Student: How can a nanobody grip a site where greasy side chains lie among charges and backbone groups that need hydrogen bonds? The target is the Ig-like V-type domain of mouse pregnancy-specific glycoprotein 22.

Target: PVPPHAAEGERVLLQVHNLPEDVQTFLWYKGVYSTQSFKITEYSIVTESLINGYAHSGREILFINGSLLLQDVTEKDSGFYTLVTIDSNVKVETAHVQVNV

Starting nanobody: EVQLVESGGRLVRTGGSLRLSCAASGFTFSKAQMGWFRQAPGKEREVVAAITGGDDTTWHADFVKGRFTISRDNAKNTVYLQMNSLKPEDTAVYYCAALVETSPNYYRLYWGQGTQVTVSS

Backbone model:
Amino acid sequence: PVPPHAAEGERVLLQVHNLPEDVQTFLWYKGVYSTQSFKITEYSIVTESLINGYAHSGREILFINGSLLLQDVTEKDSGFYTLVTIDSNVKVETAHVQVNV
Amino acid sequence: EVQLVESGGRLVRTGGSLRLSCAASGFTFSKAQMGWFRQAPGKEREVVAAITGGDDTTWHADFVKGRFTISRDNAKNTVYLQMNSLKPEDTAVYYCAALVETSPNYYRLYWGQGTQVTVSS
């Protein structure tokens, strides 16, 4: 993923490229750790559900393609975001995206 | 009861255009993210386009960018997919989808039954 740069109040789309076509679950975390307290949102096409986590600020929108849109960003949104994906073979991939506001 | 009913799929020639419609009911349409997926024979269902609730922010897959446009009409509870410059590889069943908040912080993804689009050379 390409690290985005943004000014305060802008929108930032966090995308991950080269994902396998069969990814079924997307989990986004604030920071570099993938623990429950840092989870922003979890989306599964297989279970047909999306659940916002404790770290959800109300300014994140998960697109049904798995990308995370940050709205009206502030300095507090700077830092790393972690995407964890799970494919149909239960293969887990992790990617980190840095956002600079 | 959430219902999504697609219409508009038919046979068209390469280079032609179609407009798909999806009539929605059973939820607060204006707040739901709506989307279009497609599934060609022997392939996984893939996302084509999405539009958020509230501010109508759109996303389109690279393979349709510049050719397909998602839009919504909240007064008619309808989401559309305008499909231009159609190619044979666009042949698929197109599904309307809705991501609907069913309780605080919890969303369900609902599907329509699909509409067949066939593009001939």

Tutor: Initially, the binder's CDR2 and framework cover target Phe63 and Ile64, while CDR3 pairs with the target strand from Glu48 to Asn52. Numbering is sequential along each chain. Every structure here, and every gain, loss or tie, is computed rather than measured.

Student: The first step is T57D, L99M and N105L. Binder Thr57 touches target Arg11 and Leu69, Leu99 meets target Leu50 and Ile64, and Asn105 hydrogen-bonds to target Asn52.

Tutor: Predicted affinity falls sharply. No reliable complex emerges, so the cause is unclear.

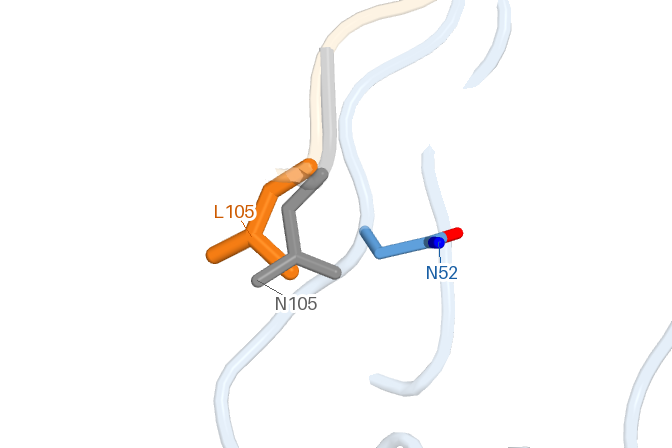
N105L beside target Asn52, with the old side chain gray, the new orange and the target blue. Only one of the repeated predictions is pictured each time, with dashes for its possible hydrogen bonds; the text follows the consensus of the predictions, so the two can differ.

Student: What about G35A, N105F and Y107F? Binder Gly35 grazes target Ile64, while Asn105 and Tyr107 pair with target Asn52 and Leu50.

Tutor: Predicted affinity holds level, so the baseline stays. Both phenylalanines keep the backbone bonds, perhaps explaining the tolerance. Ala35 rests against target Ile64, which binder Ala50 and Leu99 release.

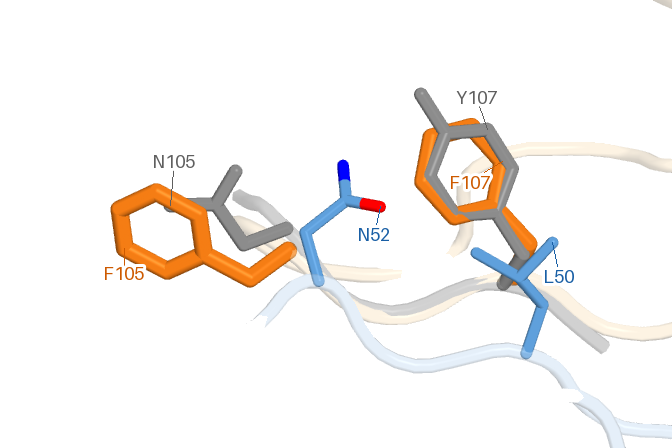
Y107F and N105F with target Leu50 and Asn52.

Student: And N105D with L109K? The old residues make backbone bonds to target Asn52 and Glu48.

Tutor: The calculation disfavors them. Those bonds persist and Lys109 reaches target Tyr43 and Ile64, but binder Ala50 and Leu99 lose hydrophobic contacts, which may outweigh that.

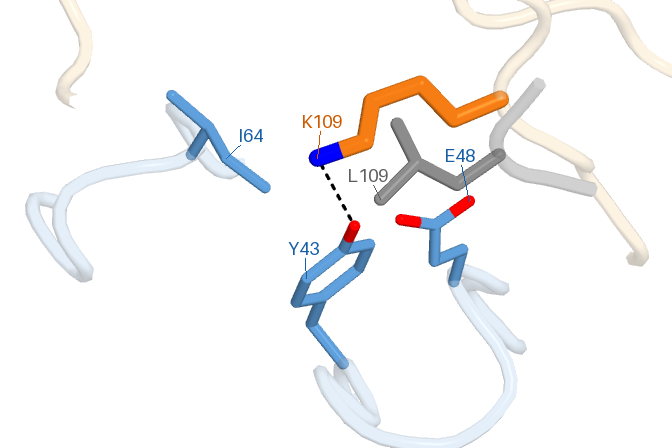
L109K among target Tyr43, Glu48 and Ile64.

Student: How do W59L and L109H fare? Binder Trp59 lies against target Phe63 and Asn65, and Leu109 against target Glu48.

Tutor: The modelled interface deteriorates greatly. Without a dependable structure, neither change can be singled out.

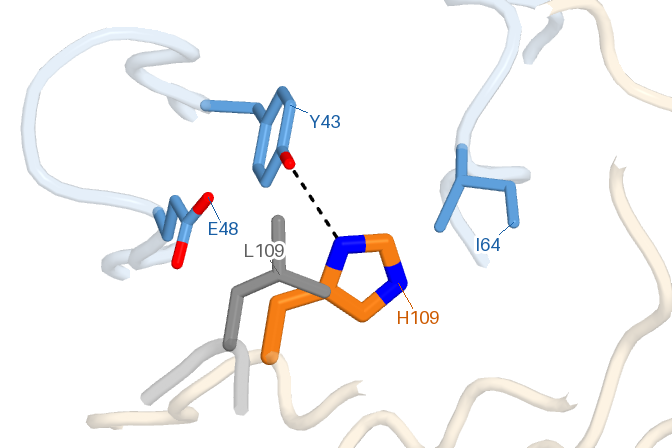
L109H near target Tyr43, Glu48 and Ile64.

Student: What of N105L alone, replacing the amide that bonds to target Asn52?

Tutor: Predicted affinity falls steeply, and the binder's placement becomes uncertain. This change could account for the first step. Yet phenylalanine also lacks the amide and is tolerated in combination, so the lost bond is an insufficient explanation.

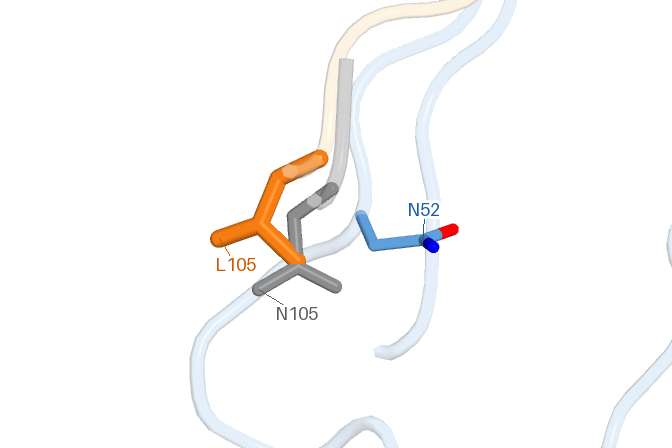
N105L next to target Asn52.

Student: Take N105E and Y106V. Binder Asn105 meets target Asn52, and Tyr106 covers target Ser49 and Ile51.

Tutor: They are strongly disfavored by the calculation. Valine might cover the strand less well, but no trustworthy complex supports that guess.

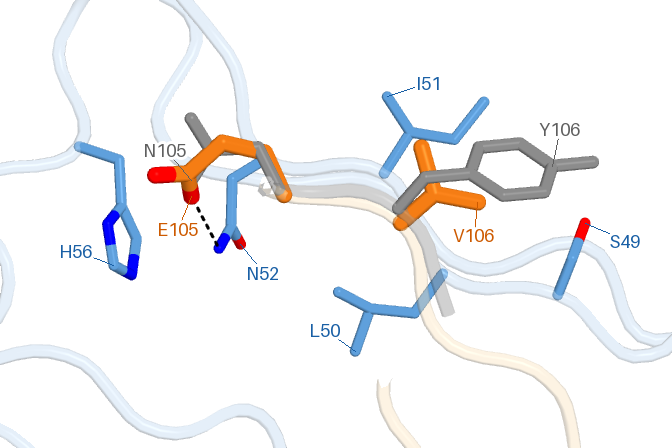
N105E and Y106V with target Ser49, Ile51 and Asn52.

Student: What about T57V? Binder Thr57 hydrogen-bonds to target Arg11 and touches target Leu69.

Tutor: Predicted affinity rises, making this the baseline. Valine gives up the bond and nestles against target Arg11, Phe63 and Leu69. Swapping a hydroxyl for a methyl probably suits this largely nonpolar patch.

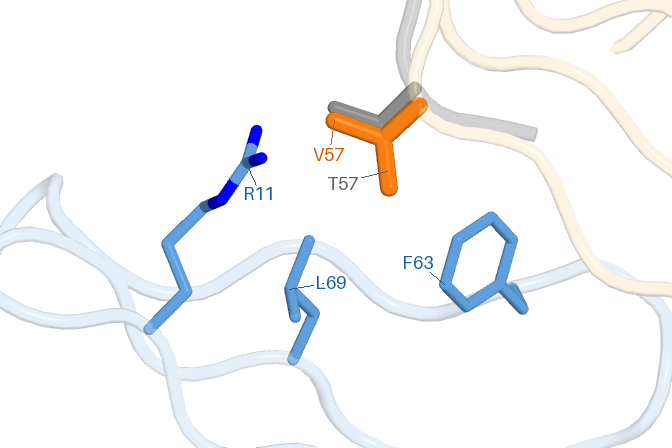
T57V among target Arg11, Phe63 and Leu69.

Student: And A50E with W59E? Both old residues touch target Phe63; Ala50 also meets target Ile64, and Trp59 target Asn65.

Tutor: The modelled interface improves, and both carry forward. Glu50 keeps alanine's contacts and hydrogen-bonds to the backbone of target Ile64 and Asn65, while Glu59 retains target Phe63. The new bonds plausibly outweigh contacts that binder Gln33 loses, though neither change is isolated.

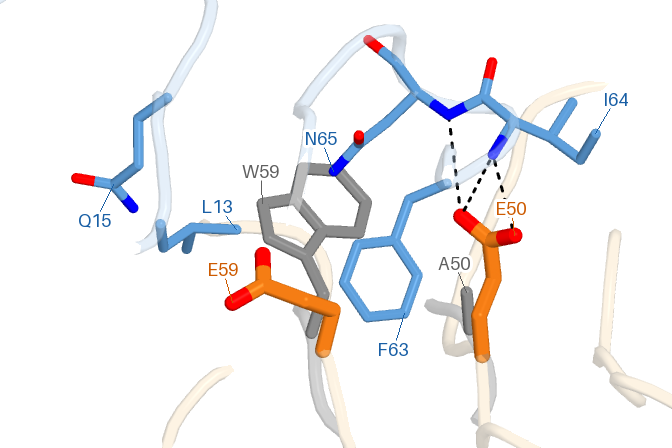
W59E and A50E around target Phe63, Ile64 and Asn65.

Student: What follows from Y106L and Y107N? These tyrosines cover target Ser49, Leu50 and Ile51.

Tutor: Predicted affinity is essentially unchanged, and neither is kept. Packing thins, but Asn107 preserves the backbone bond to target Leu50, which may matter more.

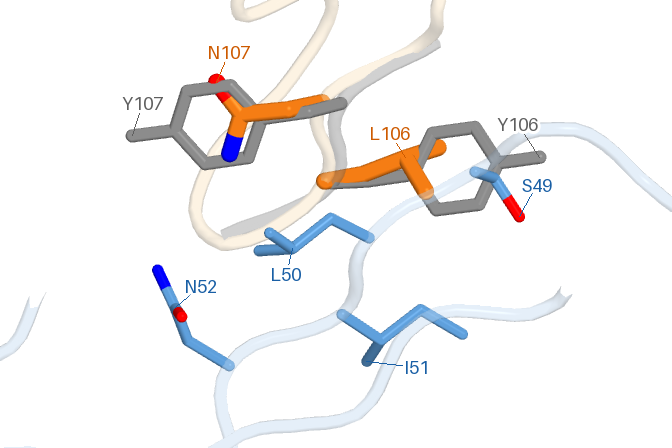
Y107N and Y106L along target Ser49 to Asn52.

Student: Consider E50V and R108S. Binder Glu50 bonds to the target's Ile64 and Asn65 backbone, while Arg108 now only skims target Thr47 to Ser49.

Tutor: The calculation heavily disfavors the pair. Val50 still touches target Phe63 and Ile64 but cannot make glutamate's hydrogen bonds, a likely cost, although Ser108 may contribute.

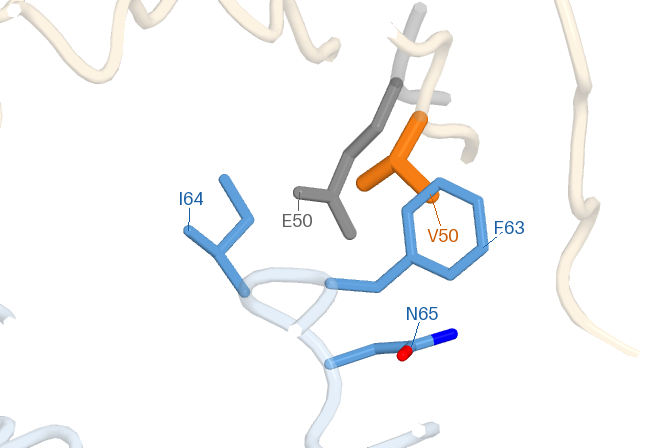
E50V facing target Phe63, Ile64 and Asn65.

Student: How about N105Y and Y107I, where the binder pairs with target Asn52 and Leu50?

Tutor: Predicted affinity falls a long way. The complex is too uncertain to show why.

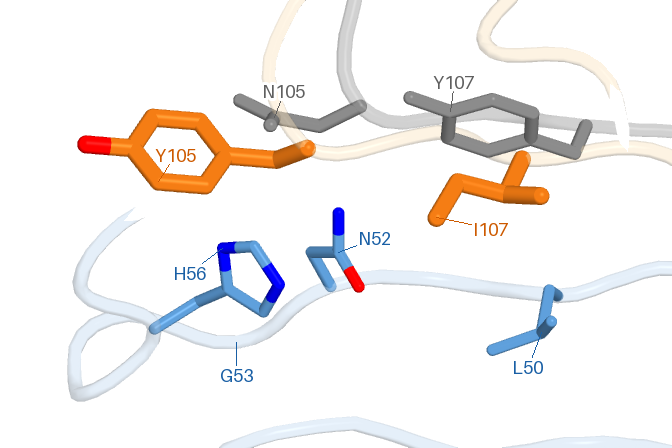
Y107I and N105Y near target Leu50 and Asn52.

Student: And A32H, E59N and R108K? Binder Ala32 has no stable contact, Glu59 touches target Phe63, and Arg108 brushes the strand around target Glu48.

Tutor: The calculation favors the trio, which joins the baseline. Asn59 keeps target Phe63 and hydrogen-bonds to target Asn65, and binder Asp62 gains a bond to target His17. His32 and Lys108 contact little, so these bonds may explain the gain, but credit belongs to the set.

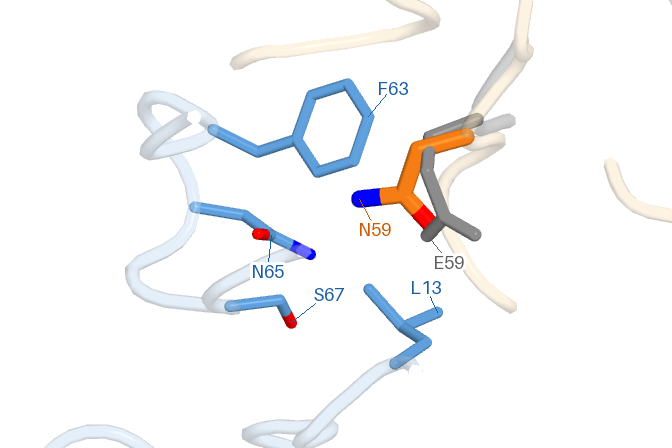
E59N with target Leu13, Phe63, Asn65 and Ser67.

Student: What of D55Y, L99M and L109T? Binder Asp55 forms a salt bridge with target Arg11 and bonds to target Gln71; the leucines touch target Leu50 and Glu48.

Tutor: The modelled interface deteriorates severely. Met99 adds target Tyr43 and Thr109 another bond to target Glu48, but Tyr55 merely leans on target Gln71, and the bond to target His17 disappears. Losing the salt bridge is a plausible cause.

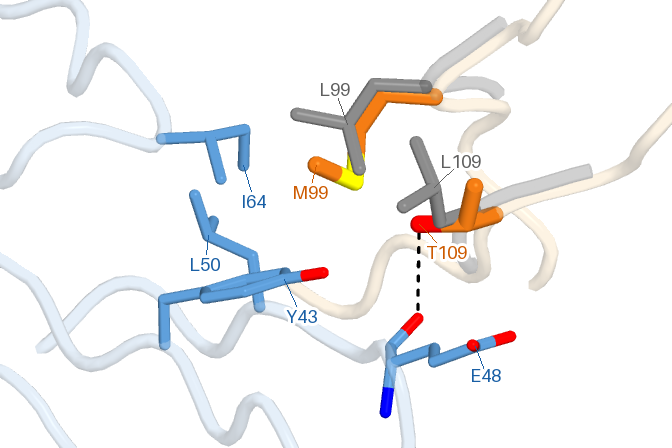
L109T and L99M with target Tyr43, Glu48, Leu50 and Ile64.

Student: Take E50K, L99Q and Y106F. Binder Glu50 bonds to target Ile64, Leu99 touches target Leu50, and Tyr106 covers target Ser49 and Ile51.

Tutor: Predicted affinity falls drastically, with no convincing placement. Reversing the charge at position 50 could disrupt its backbone bond, though the other changes may share the blame.

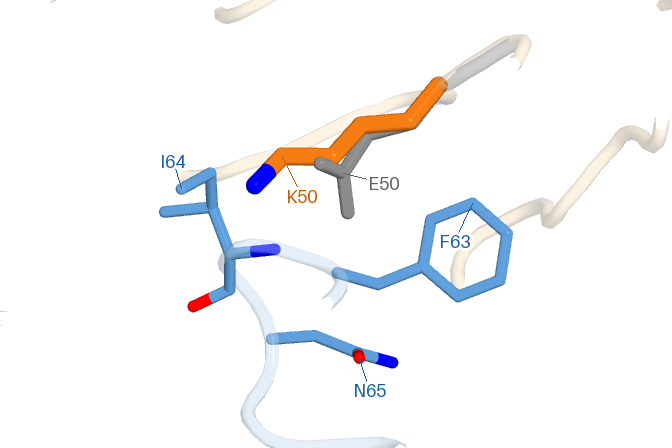
E50K laid onto the earlier design's pose, beside target Phe63, Ile64 and Asn65.

Student: What about Y106W and Y107D, replacing the tyrosines over target Ser49 to Ile51?

Tutor: They are strongly disfavored by the calculation. The contacts survive and Trp106 adds a bond to target Ser49, so contacts don't explain it. Putting a charge against target Leu50 might be costly.

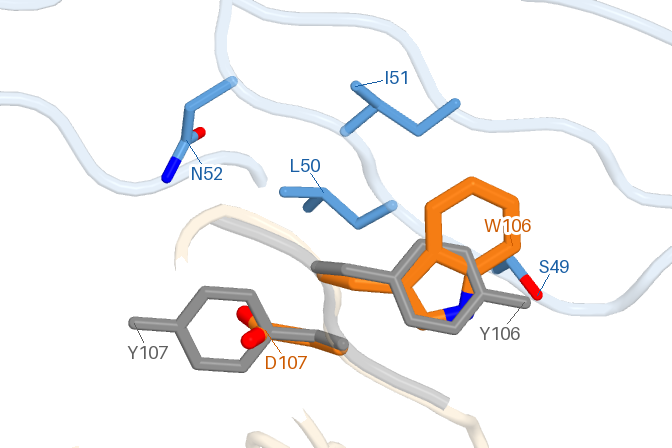
Y107D and Y106W along target Ser49 to Asn52.

Student: And N105D alone, where asparagine pairs with target Asn52?

Tutor: Predicted affinity stays about the same, as does the backbone pairing, and the baseline stands. This hints that L109K drives their earlier joint loss, albeit on a different baseline.

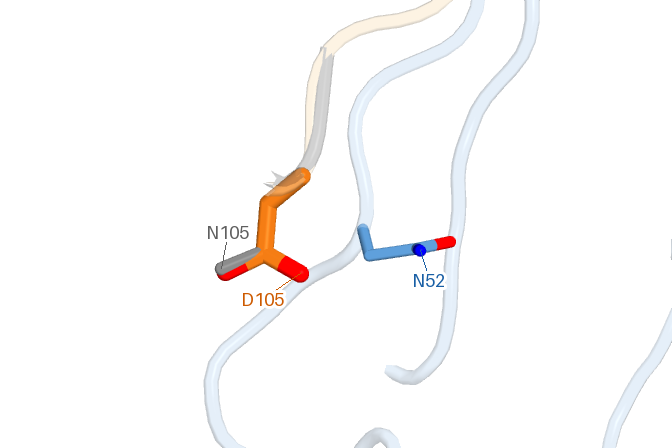
N105D beside target Asn52.

Student: Which design is best overall?

Tutor: The one carrying A32H, A50E, T57V, W59N and R108K, with a confidently modelled interface and predicted affinity far above the start: EVQLVESGGRLVRTGGSLRLSCAASGFTFSKHQMGWFRQAPGKEREVVAEITGGDDVTNHADFVKGRFTISRDNAKNTVYLQMNSLKPEDTAVYYCAALVETSPNYYKLYWGQGTQVTVSS

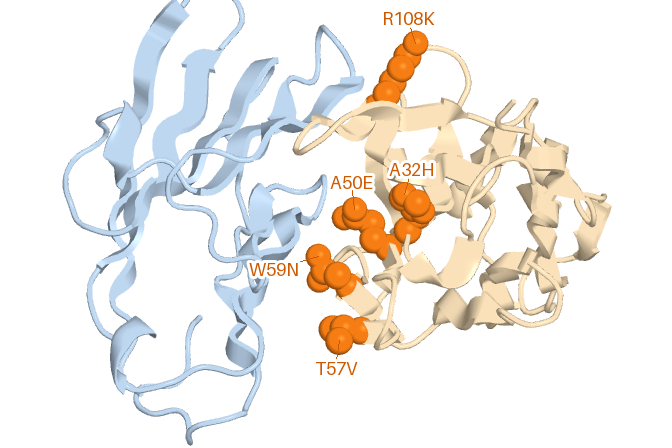
The final complex, with the target pale blue, the binder pale orange and changed side chains as orange spheres.

Student: What does this target want from a binder?

Tutor: The predictions favor nonpolar cover of target Phe63, Ile64 and Leu69, edged with hydrogen bonds. Binder Phe37, Thr52 and Val57 supply cover, with valine the only gain isolated. Favored designs also place Glu50 against the target Ile64 backbone, Asn59 by target Asn65, and Asp55 opposite target Arg11.

In CDR3, they retain backbone pairing through binder positions 105, 107 and 109, with asparagine or aspartate at 105, tyrosines at 106 and 107, and leucines at 99 and 109. The calculation argues against Leu105 and, less certainly because the changes come in groups, against Asp107, polar replacements for Leu109, and removing the acids at 50 and 55.